A tryptophan on a helix of cytochrome c oxidase assembly factor 7, from Neognathae, is the landmark of the site considered here, with nonpolar side chains and several lysines around it. The variants of a 65-residue minibinder below form a ranked series against this target. Structures and outcomes alike are predicted by computation, and nothing is measured in an experiment.

Target sequence: MLQSREHPCVLECPYNNLLVSLSTGGLDPDLKAAYNSFMKSCEKGGKKSVNACHSVGLLAHDGRVNDDKPDPVVARDYYTKACDGNFAPSCFNLSVIYLQGAPGVPKDMNHALKYSLKGCELGHIWACANASRMYKLGDGIEKNDAKAEDLKNRAKQLHKEQKEASSSLTFGE

Starting binder: MSAEERRLERFKELFKEFWRKVLGEDEEFDDFFEENFARMDIESLRHLVEIYRNLFPDFFAELDQ

Here is the predicted structure of the unmutated complex.
Amino acid sequence: MLQSREHPCVLECPYNNLLVSLSTGGLDPDLKAAYNSFMKSCEKGGKKSVNACHSVGLLAHDGRVNDDKPDPVVARDYYTKACDGNFAPSCFNLSVIYLQGAPGVPKDMNHALKYSLKGCELGHIWACANASRMYKLGDGIEKNDAKAEDLKNRAKQLHKEQKEASSSLTFGE
Amino acid sequence: MSAEERRLERFKELFKEFWRKVLGEDEEFDDFFEENFARMDIESLRHLVEIYRNLFPDFFAELDQ
Repeated sequence: MLQSREHPCVLECPYNNLLVSLSTGGLDPDLKAAYNSFMKSCEKGGKKSVNACHSVGLLAHDGRVNDDKPDPVVARDYYTKACDGNFAPSCFNLSVIYLQGAPGVPKDMNHALKYSLKGCELGHIWACANASRMYKLGDGIEKNDAKAEDLKNRAKQLHKEQKEASSSLTFGE
Repeated sequence: MSAEERRLERFKELFKEFWRKVLGEDEEFDDFFEENFARMDIESLRHLVEIYRNLFPDFFAELDQ
């Protein structure tokens, strides 16, 4: 039986729960509850687990669930789980962590490129744009104008495809 | 319009300028950026601002004024 109804996603959808918690601002008891719920969903696996893993990564990266102290190690670990599950936004966010470096996660431009390329392969336009930038400028990696051009053109192609599909996939980059 | 709202709108313009320098001018990229911003809630936009201020502080420095 094909389930085309979206009603069950409202309460368990990581984006909706995260957005509601974030829109109320500050530290919120519902934010901690949302975080714990996302961790459970991530650990269970299945259809919704990659979104939940991504949401744990976002909340850990933000730090509001940890007394306004970002936890980049947890963010890296959960973004990696989501990216391994082919959730493109996590691949991009993971690449950003490696571009910056953080306490417990040393800057690593080779990992940043790796995860930008995977995000791009999965259809994430920002990941394509960053990989193109890294090759064009030689940002911690060997400059490669041909690869930079290929990745720029893929970003254009992805935009055309997503515009035709009327997709809203790029939220939460 | 509040100071924060002006700051967020200024970020969107700087963000487009940044990527124009990297990717070149292209109407399709400009449309893409505007579509993404229209779908973002304010907290996601704040997060994006912090990411890019940290990654490229010289380019986004005016947001600290």

At the start, binder F15, W19, F32 and F33, from the first two helices, gather around that tryptophan, target W126. Binder D26 and D31 form salt bridges with target K156 and K163, respectively, and the third helix rests against target V96, L99 and Q100. Each mutant makes one change to the working design, the best binder so far, and is compared with it.

## Mutant 1: position 41

D41→W ranks about level with the start and is not kept. In the loop before the third helix, aspartate only grazes target L19, whereas tryptophan lies against target Y15. The binder shifts, its S44 gaining a hydrogen bond to target N93 and its F29 leaving target A155 and K156, so gains and losses may cancel.

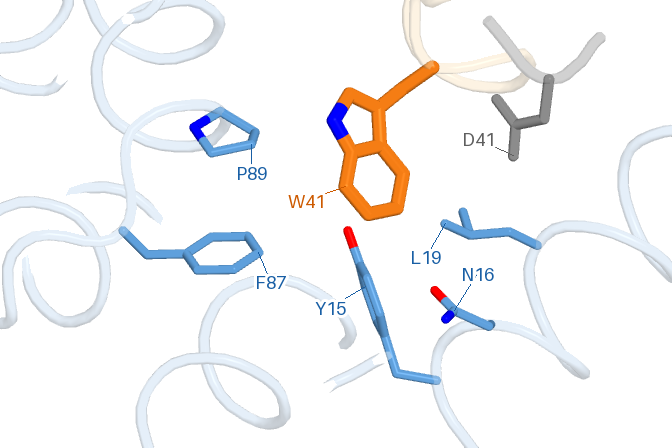
D41→W is shown with the old binder laid onto the new pose, the old side chain gray, the new one orange, and target residues including Y15 and L19 blue. Throughout, dashed lines are the polar contacts of just the one model drawn; a bond that most other predictions lack is treated as absent in the text.

## Mutant 2: position 32

F32→L has a large positive predicted effect and enters the working design. Phenylalanine on the second helix contacts target I125, W126 and H159; leucine gives up W126 but adds A155 and K156. The pose adjusts, bringing binder V22 against target L137 and binder L23 against target S132 and K136, at the cost of a backbone hydrogen bond. A smaller, still nonpolar side chain may let both helices seat more closely.

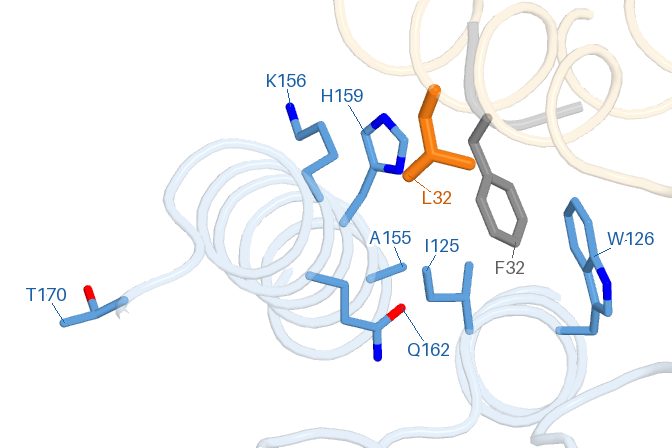
F32→L is shown among target I125, W126, A155, K156 and H159.

## Mutant 3: position 15

F15→M ranks better and is carried forward. Both side chains reach target W126 from the first helix, but binder N36 now hydrogen-bonds to that tryptophan and binder F37 leans on it. Flexible methionine may leave these neighbours more room than a rigid ring does.

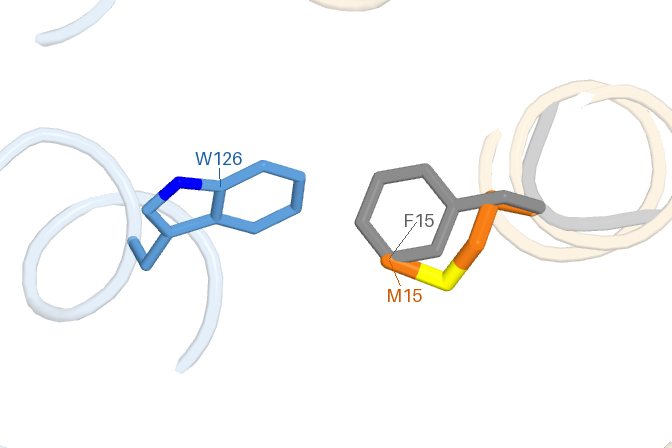
F15→M appears beside target W126.

## Mutant 4: position 44

The predicted effect of S44→E is neutral, so serine stays. This third-helix residue exchanges a hydrogen bond to target N16 for glancing contact with target V10, L11 and E12, suggesting that the bond is dispensable.

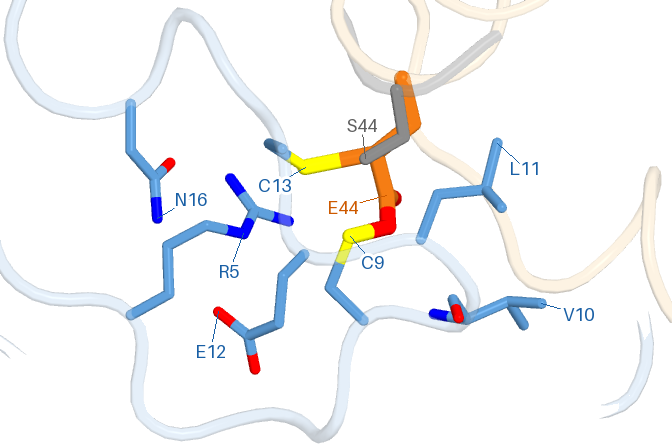
S44→E is drawn with target V10, L11, E12 and N16.

## Mutant 5: position 41

With D41→H the binder ranks worse, and the change is dropped. In the working design the loop aspartate now touches and hydrogen-bonds to target N16, while histidine finds no lasting partner. An uncompensated loss could explain this, since the earlier tryptophan had a contact of its own.

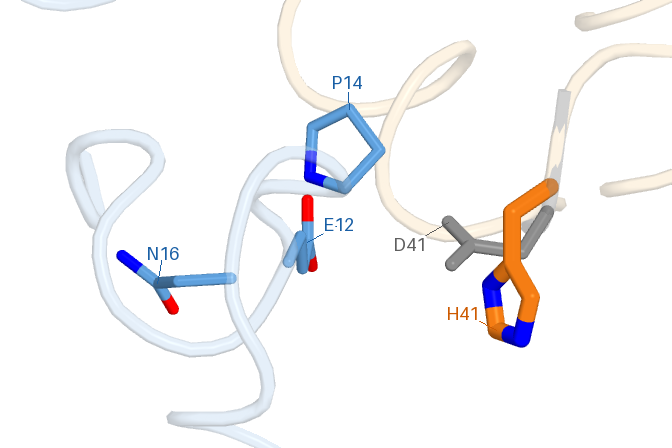
D41→H is shown with target E12, P14 and N16.

## Mutant 6: position 47

H47→R leaves the ranking essentially unchanged and is set aside. From the third helix, either side chain rests on target Y15, consistent with both offering a flat group to an aromatic ring.

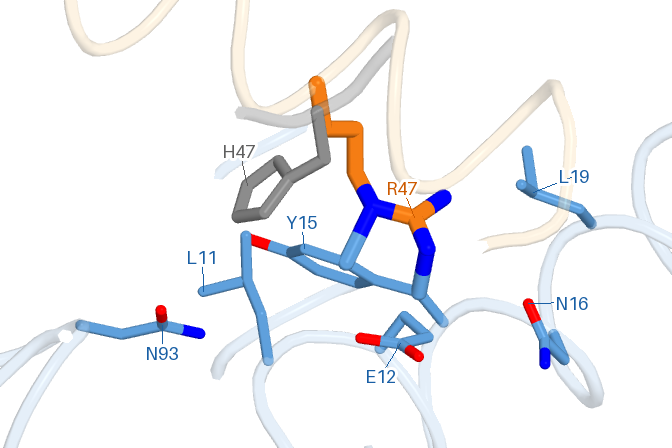
H47→R appears with target Y15, N16 and N93.

## Mutant 7: position 33

F33→V ranks far better and joins the working design. Phenylalanine on the second helix presses on target W126, which valine scarcely reaches. As the binder repositions, its W19 settles on W126, its E28 forms a salt bridge with target K160, and its D26 moves its packing from target K152 to K156; binder L23 loses a backbone hydrogen bond. The benefit plausibly comes from relieving crowding around the tryptophan.

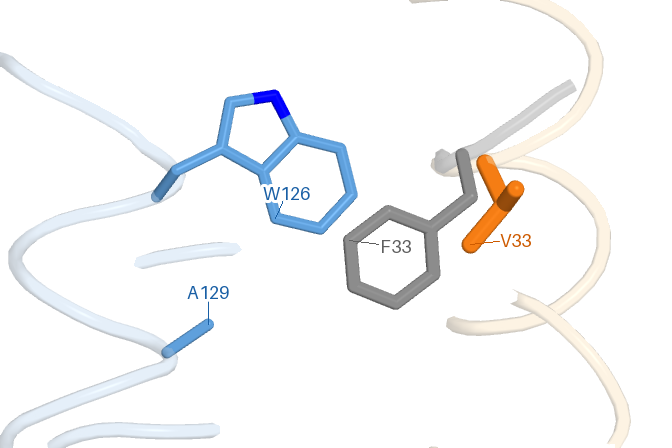
F33→V is shown beside target W126 and A129.

## Mutant 8: position 37

F37→I makes no appreciable difference to the ranking and is not retained. This second-helix position largely withdraws from target W126. Binder L32 also loses that contact while binder V33 gains it, so the packing appears to redistribute.

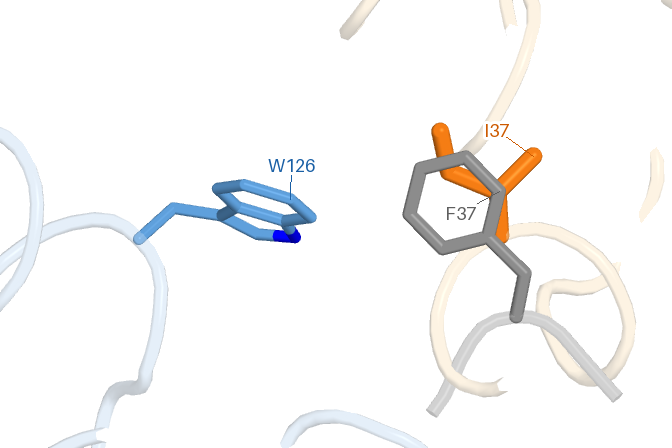
F37→I is drawn next to target W126.

## Mutant 9: position 19

For W19→Y the predicted effect is neutral, and tryptophan remains. Tyrosine preserves the first helix's contacts with target W126 and A129, though not R133. A smaller aromatic ring seems sufficient here.

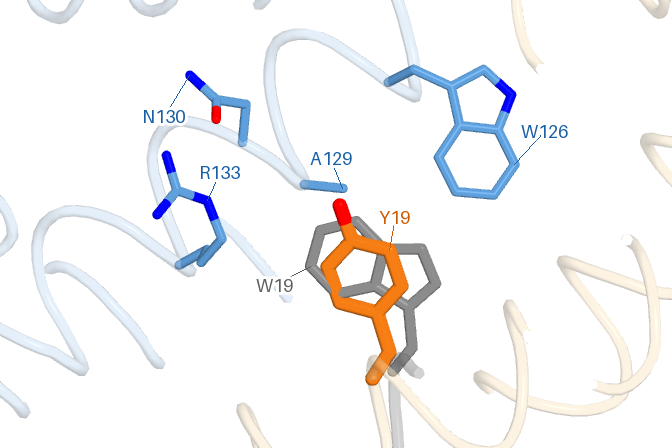
W19→Y appears among target W126, A129, N130 and R133.

## Mutant 10: position 53

R53→L ranks alongside the working design, which stands. Neither side chain on the third helix steadily engages the target. The pose moves and binder N54 loses its backbone hydrogen bond to target Q100, without evident cost.

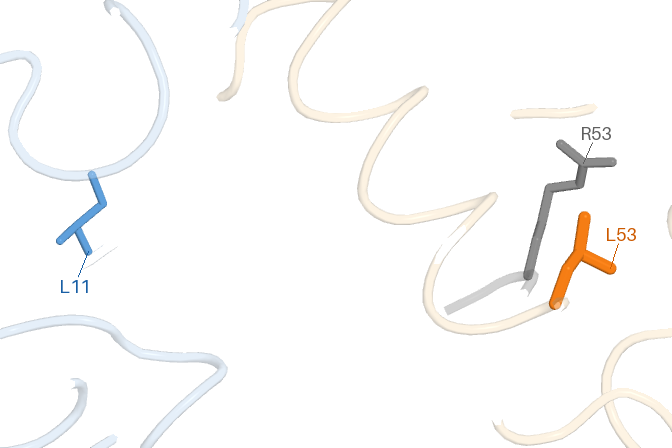
R53→L is shown with target L11.

## Mutant 11: position 46

R46→S has a negative predicted effect and is discarded. Neither residue at this third-helix position holds a stable target contact. The binder shifts and its R39 leaves target K163, but the contacts offer no clear explanation.

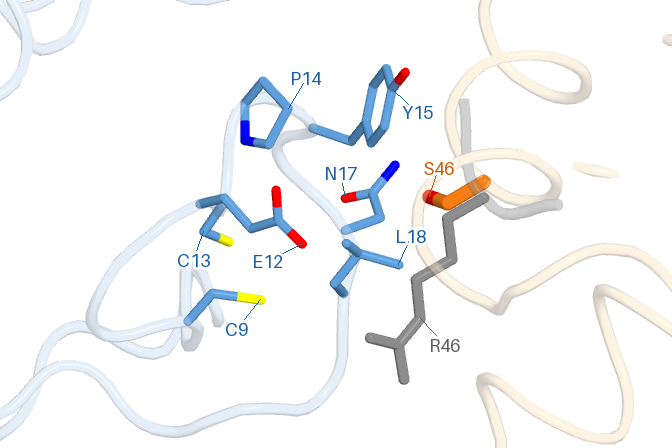
R46→S is drawn with target E12, C13, P14 and Y15.

## Mutant 12: position 54

N54→Y ranks about the same and is not adopted. Asparagine on the third helix makes a backbone hydrogen bond to target Q100. In a shifted pose, tyrosine lies against target V96 and Q100 and hydrogen-bonds to the backbone of target G101, yet the added contact brings no predicted advantage.

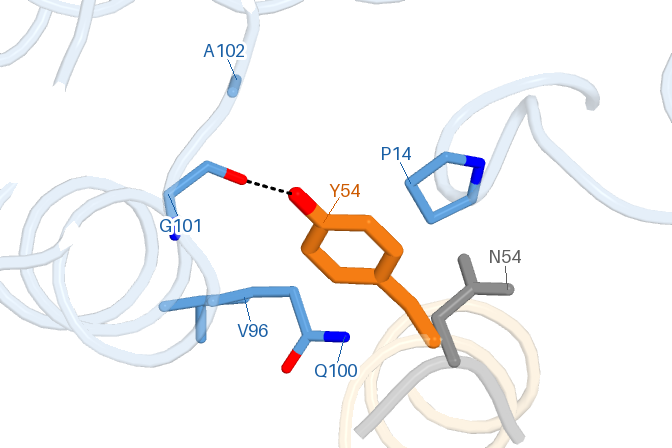
N54→Y is shown near target V96, Q100 and G101.

## Mutant 13: position 28

E28→K ranks far worse, so glutamate stays. From the second helix, glutamate forms salt bridges with target K156 and K160. The mutant cannot be placed reliably on the target, and repulsion among the three lysines is a likely cause.

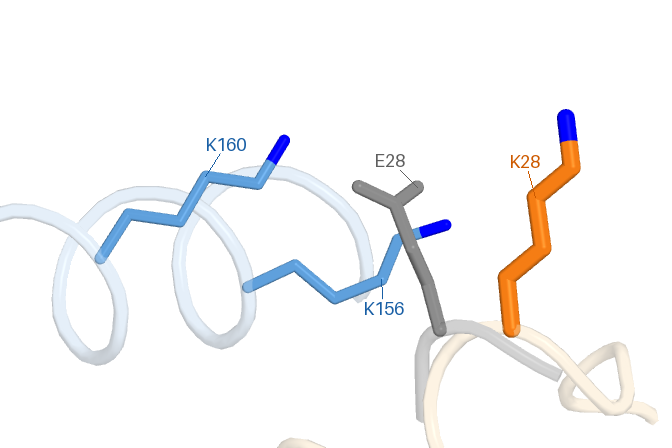
E28→K is overlaid on the earlier design's pose beside target K156 and K160.

## Mutant 14: position 32

The predicted effect of L32→D is strongly negative, and leucine is retained. In the working design it nestles among target I125, W126, A155, K156 and H159, whereas aspartate yields no dependable binding arrangement. Burying a short, charged group where leucine and phenylalanine supply nonpolar surface is probably costly.

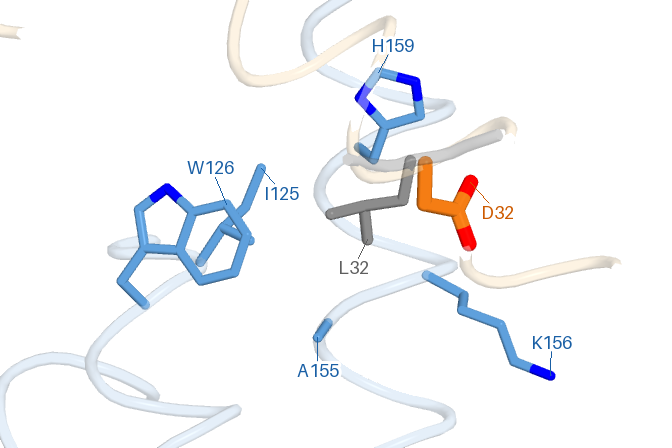
L32→D is laid onto the earlier design's pose among target I125, W126, A155, K156 and H159.

## Mutant 15: position 36

N36→Q is neutral in the ranking and goes no further. The longer amide on the second helix trades a hydrogen bond to target W126 for bonds to target H159 and Q162, and also reaches I125. Binder W19 meanwhile loses contact with the target tryptophan, perhaps offsetting the gains.

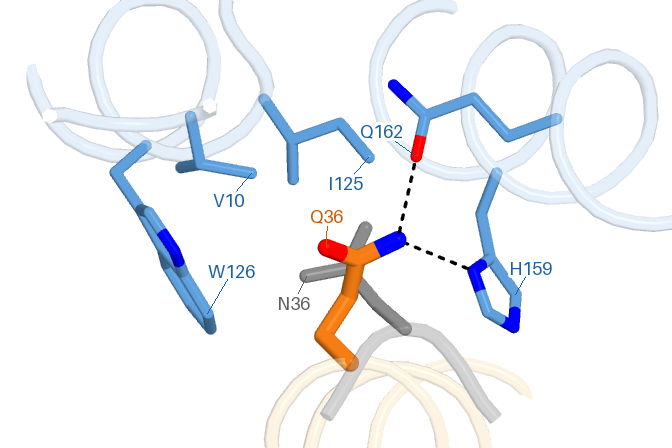
N36→Q appears with target I125, W126, H159 and Q162.

## Mutant 16: position 39

R39→A has a negligible predicted effect and is left out. Shortening this second-helix side chain removes its contact with target K163, which therefore seems to contribute little.

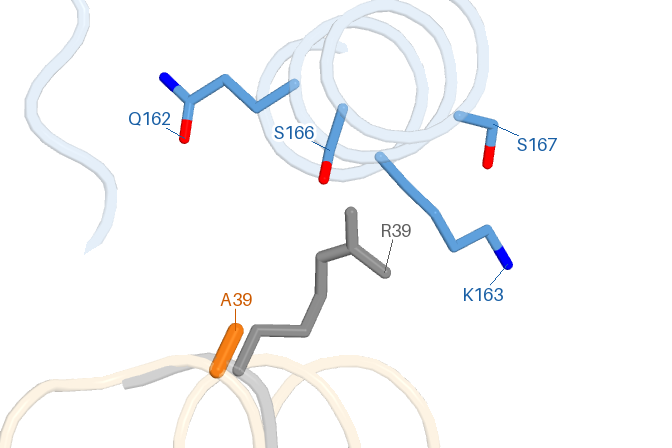
R39→A is shown near target Q162, K163 and S166.

## Mutant 17: position 47

H47→R, now in a binder carrying F33→V, again ranks about level and is not kept. Here histidine hydrogen-bonds to target N93, while arginine rests on target L58, apparently an even exchange.

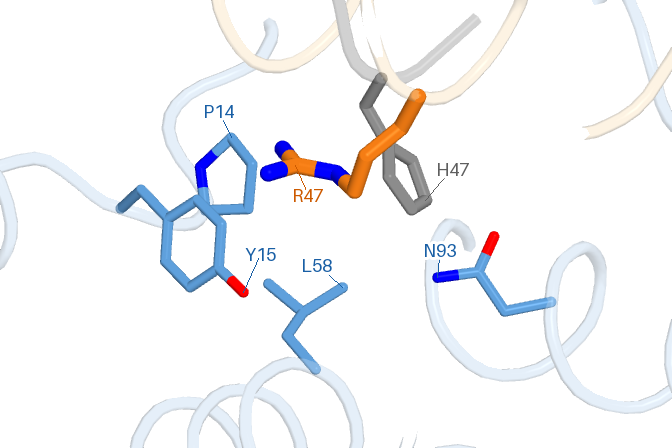
H47→R is drawn with target Y15, L58 and N93.

## Mutant 18: position 42

I42→S ranks neither better nor worse, leaving the working design as it is. Neither side chain at this third-helix position has a persistent target partner, which fits the neutral result.

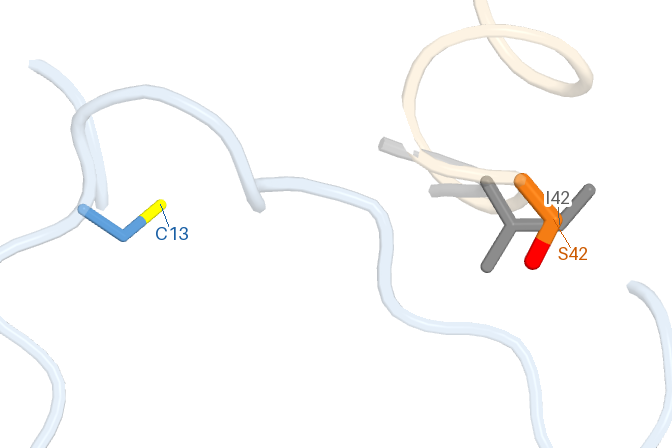
I42→S appears with target C13.

## Mutant 19: position 46

R46→A ranks worse, and arginine stays. Neither side chain steadily touches the target. Binder N54 loses its backbone hydrogen bond to target Q100, but the same loss is harmless with R53→L. Since serine also ranks worse here, arginine may support the binder's fold or its charge balance, an inference the contacts cannot confirm.

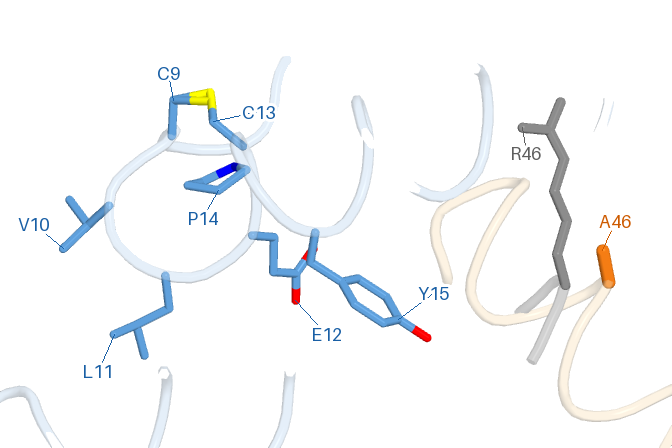
R46→A is shown with target E12, C13, P14 and Y15.

## What the predictions favor

The best design overall is F15→M + F32→L + F33→V, which ranks far better than the start and has a confidently predicted interface.

Final binder: MSAEERRLERFKELMKEFWRKVLGEDEEFDDLVEENFARMDIESLRHLVEIYRNLFPDFFAELDQ

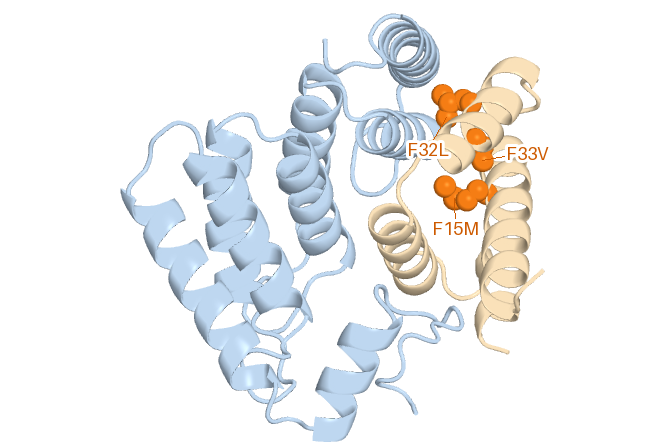
The whole final complex is shown with the target pale blue, the binder pale orange, and the side chains of F15→M + F32→L + F33→V as orange spheres.

The predictions favor a largely nonpolar surround of moderate bulk for target W126, formed by binder M15, W19, L32, F37 and L48, with a hydrogen bond from N36. Methionine at 15, leucine at 32 and valine at 33 each rank better than phenylalanine, although the smaller side chains tried at 19 and 37 bring no further gain. Nonpolar contacts extend outward, with binder F18, V22 and L23 along the target helix bearing R133, and binder I51 and L55 around target V96; these positions are untested.

The target's lysines call for acidic partners: binder D26 pairs with target K152 and K156, binder E28 with K156 and K160, and binder E35 with K163. Arginine is favored at binder position 46 despite its lack of steady contact, while new contacts at 36, 47 and 54 earn nothing. The predictions disfavor histidine at 41, serine or alanine at 46 and, most strongly, lysine at 28 and aspartate at 32.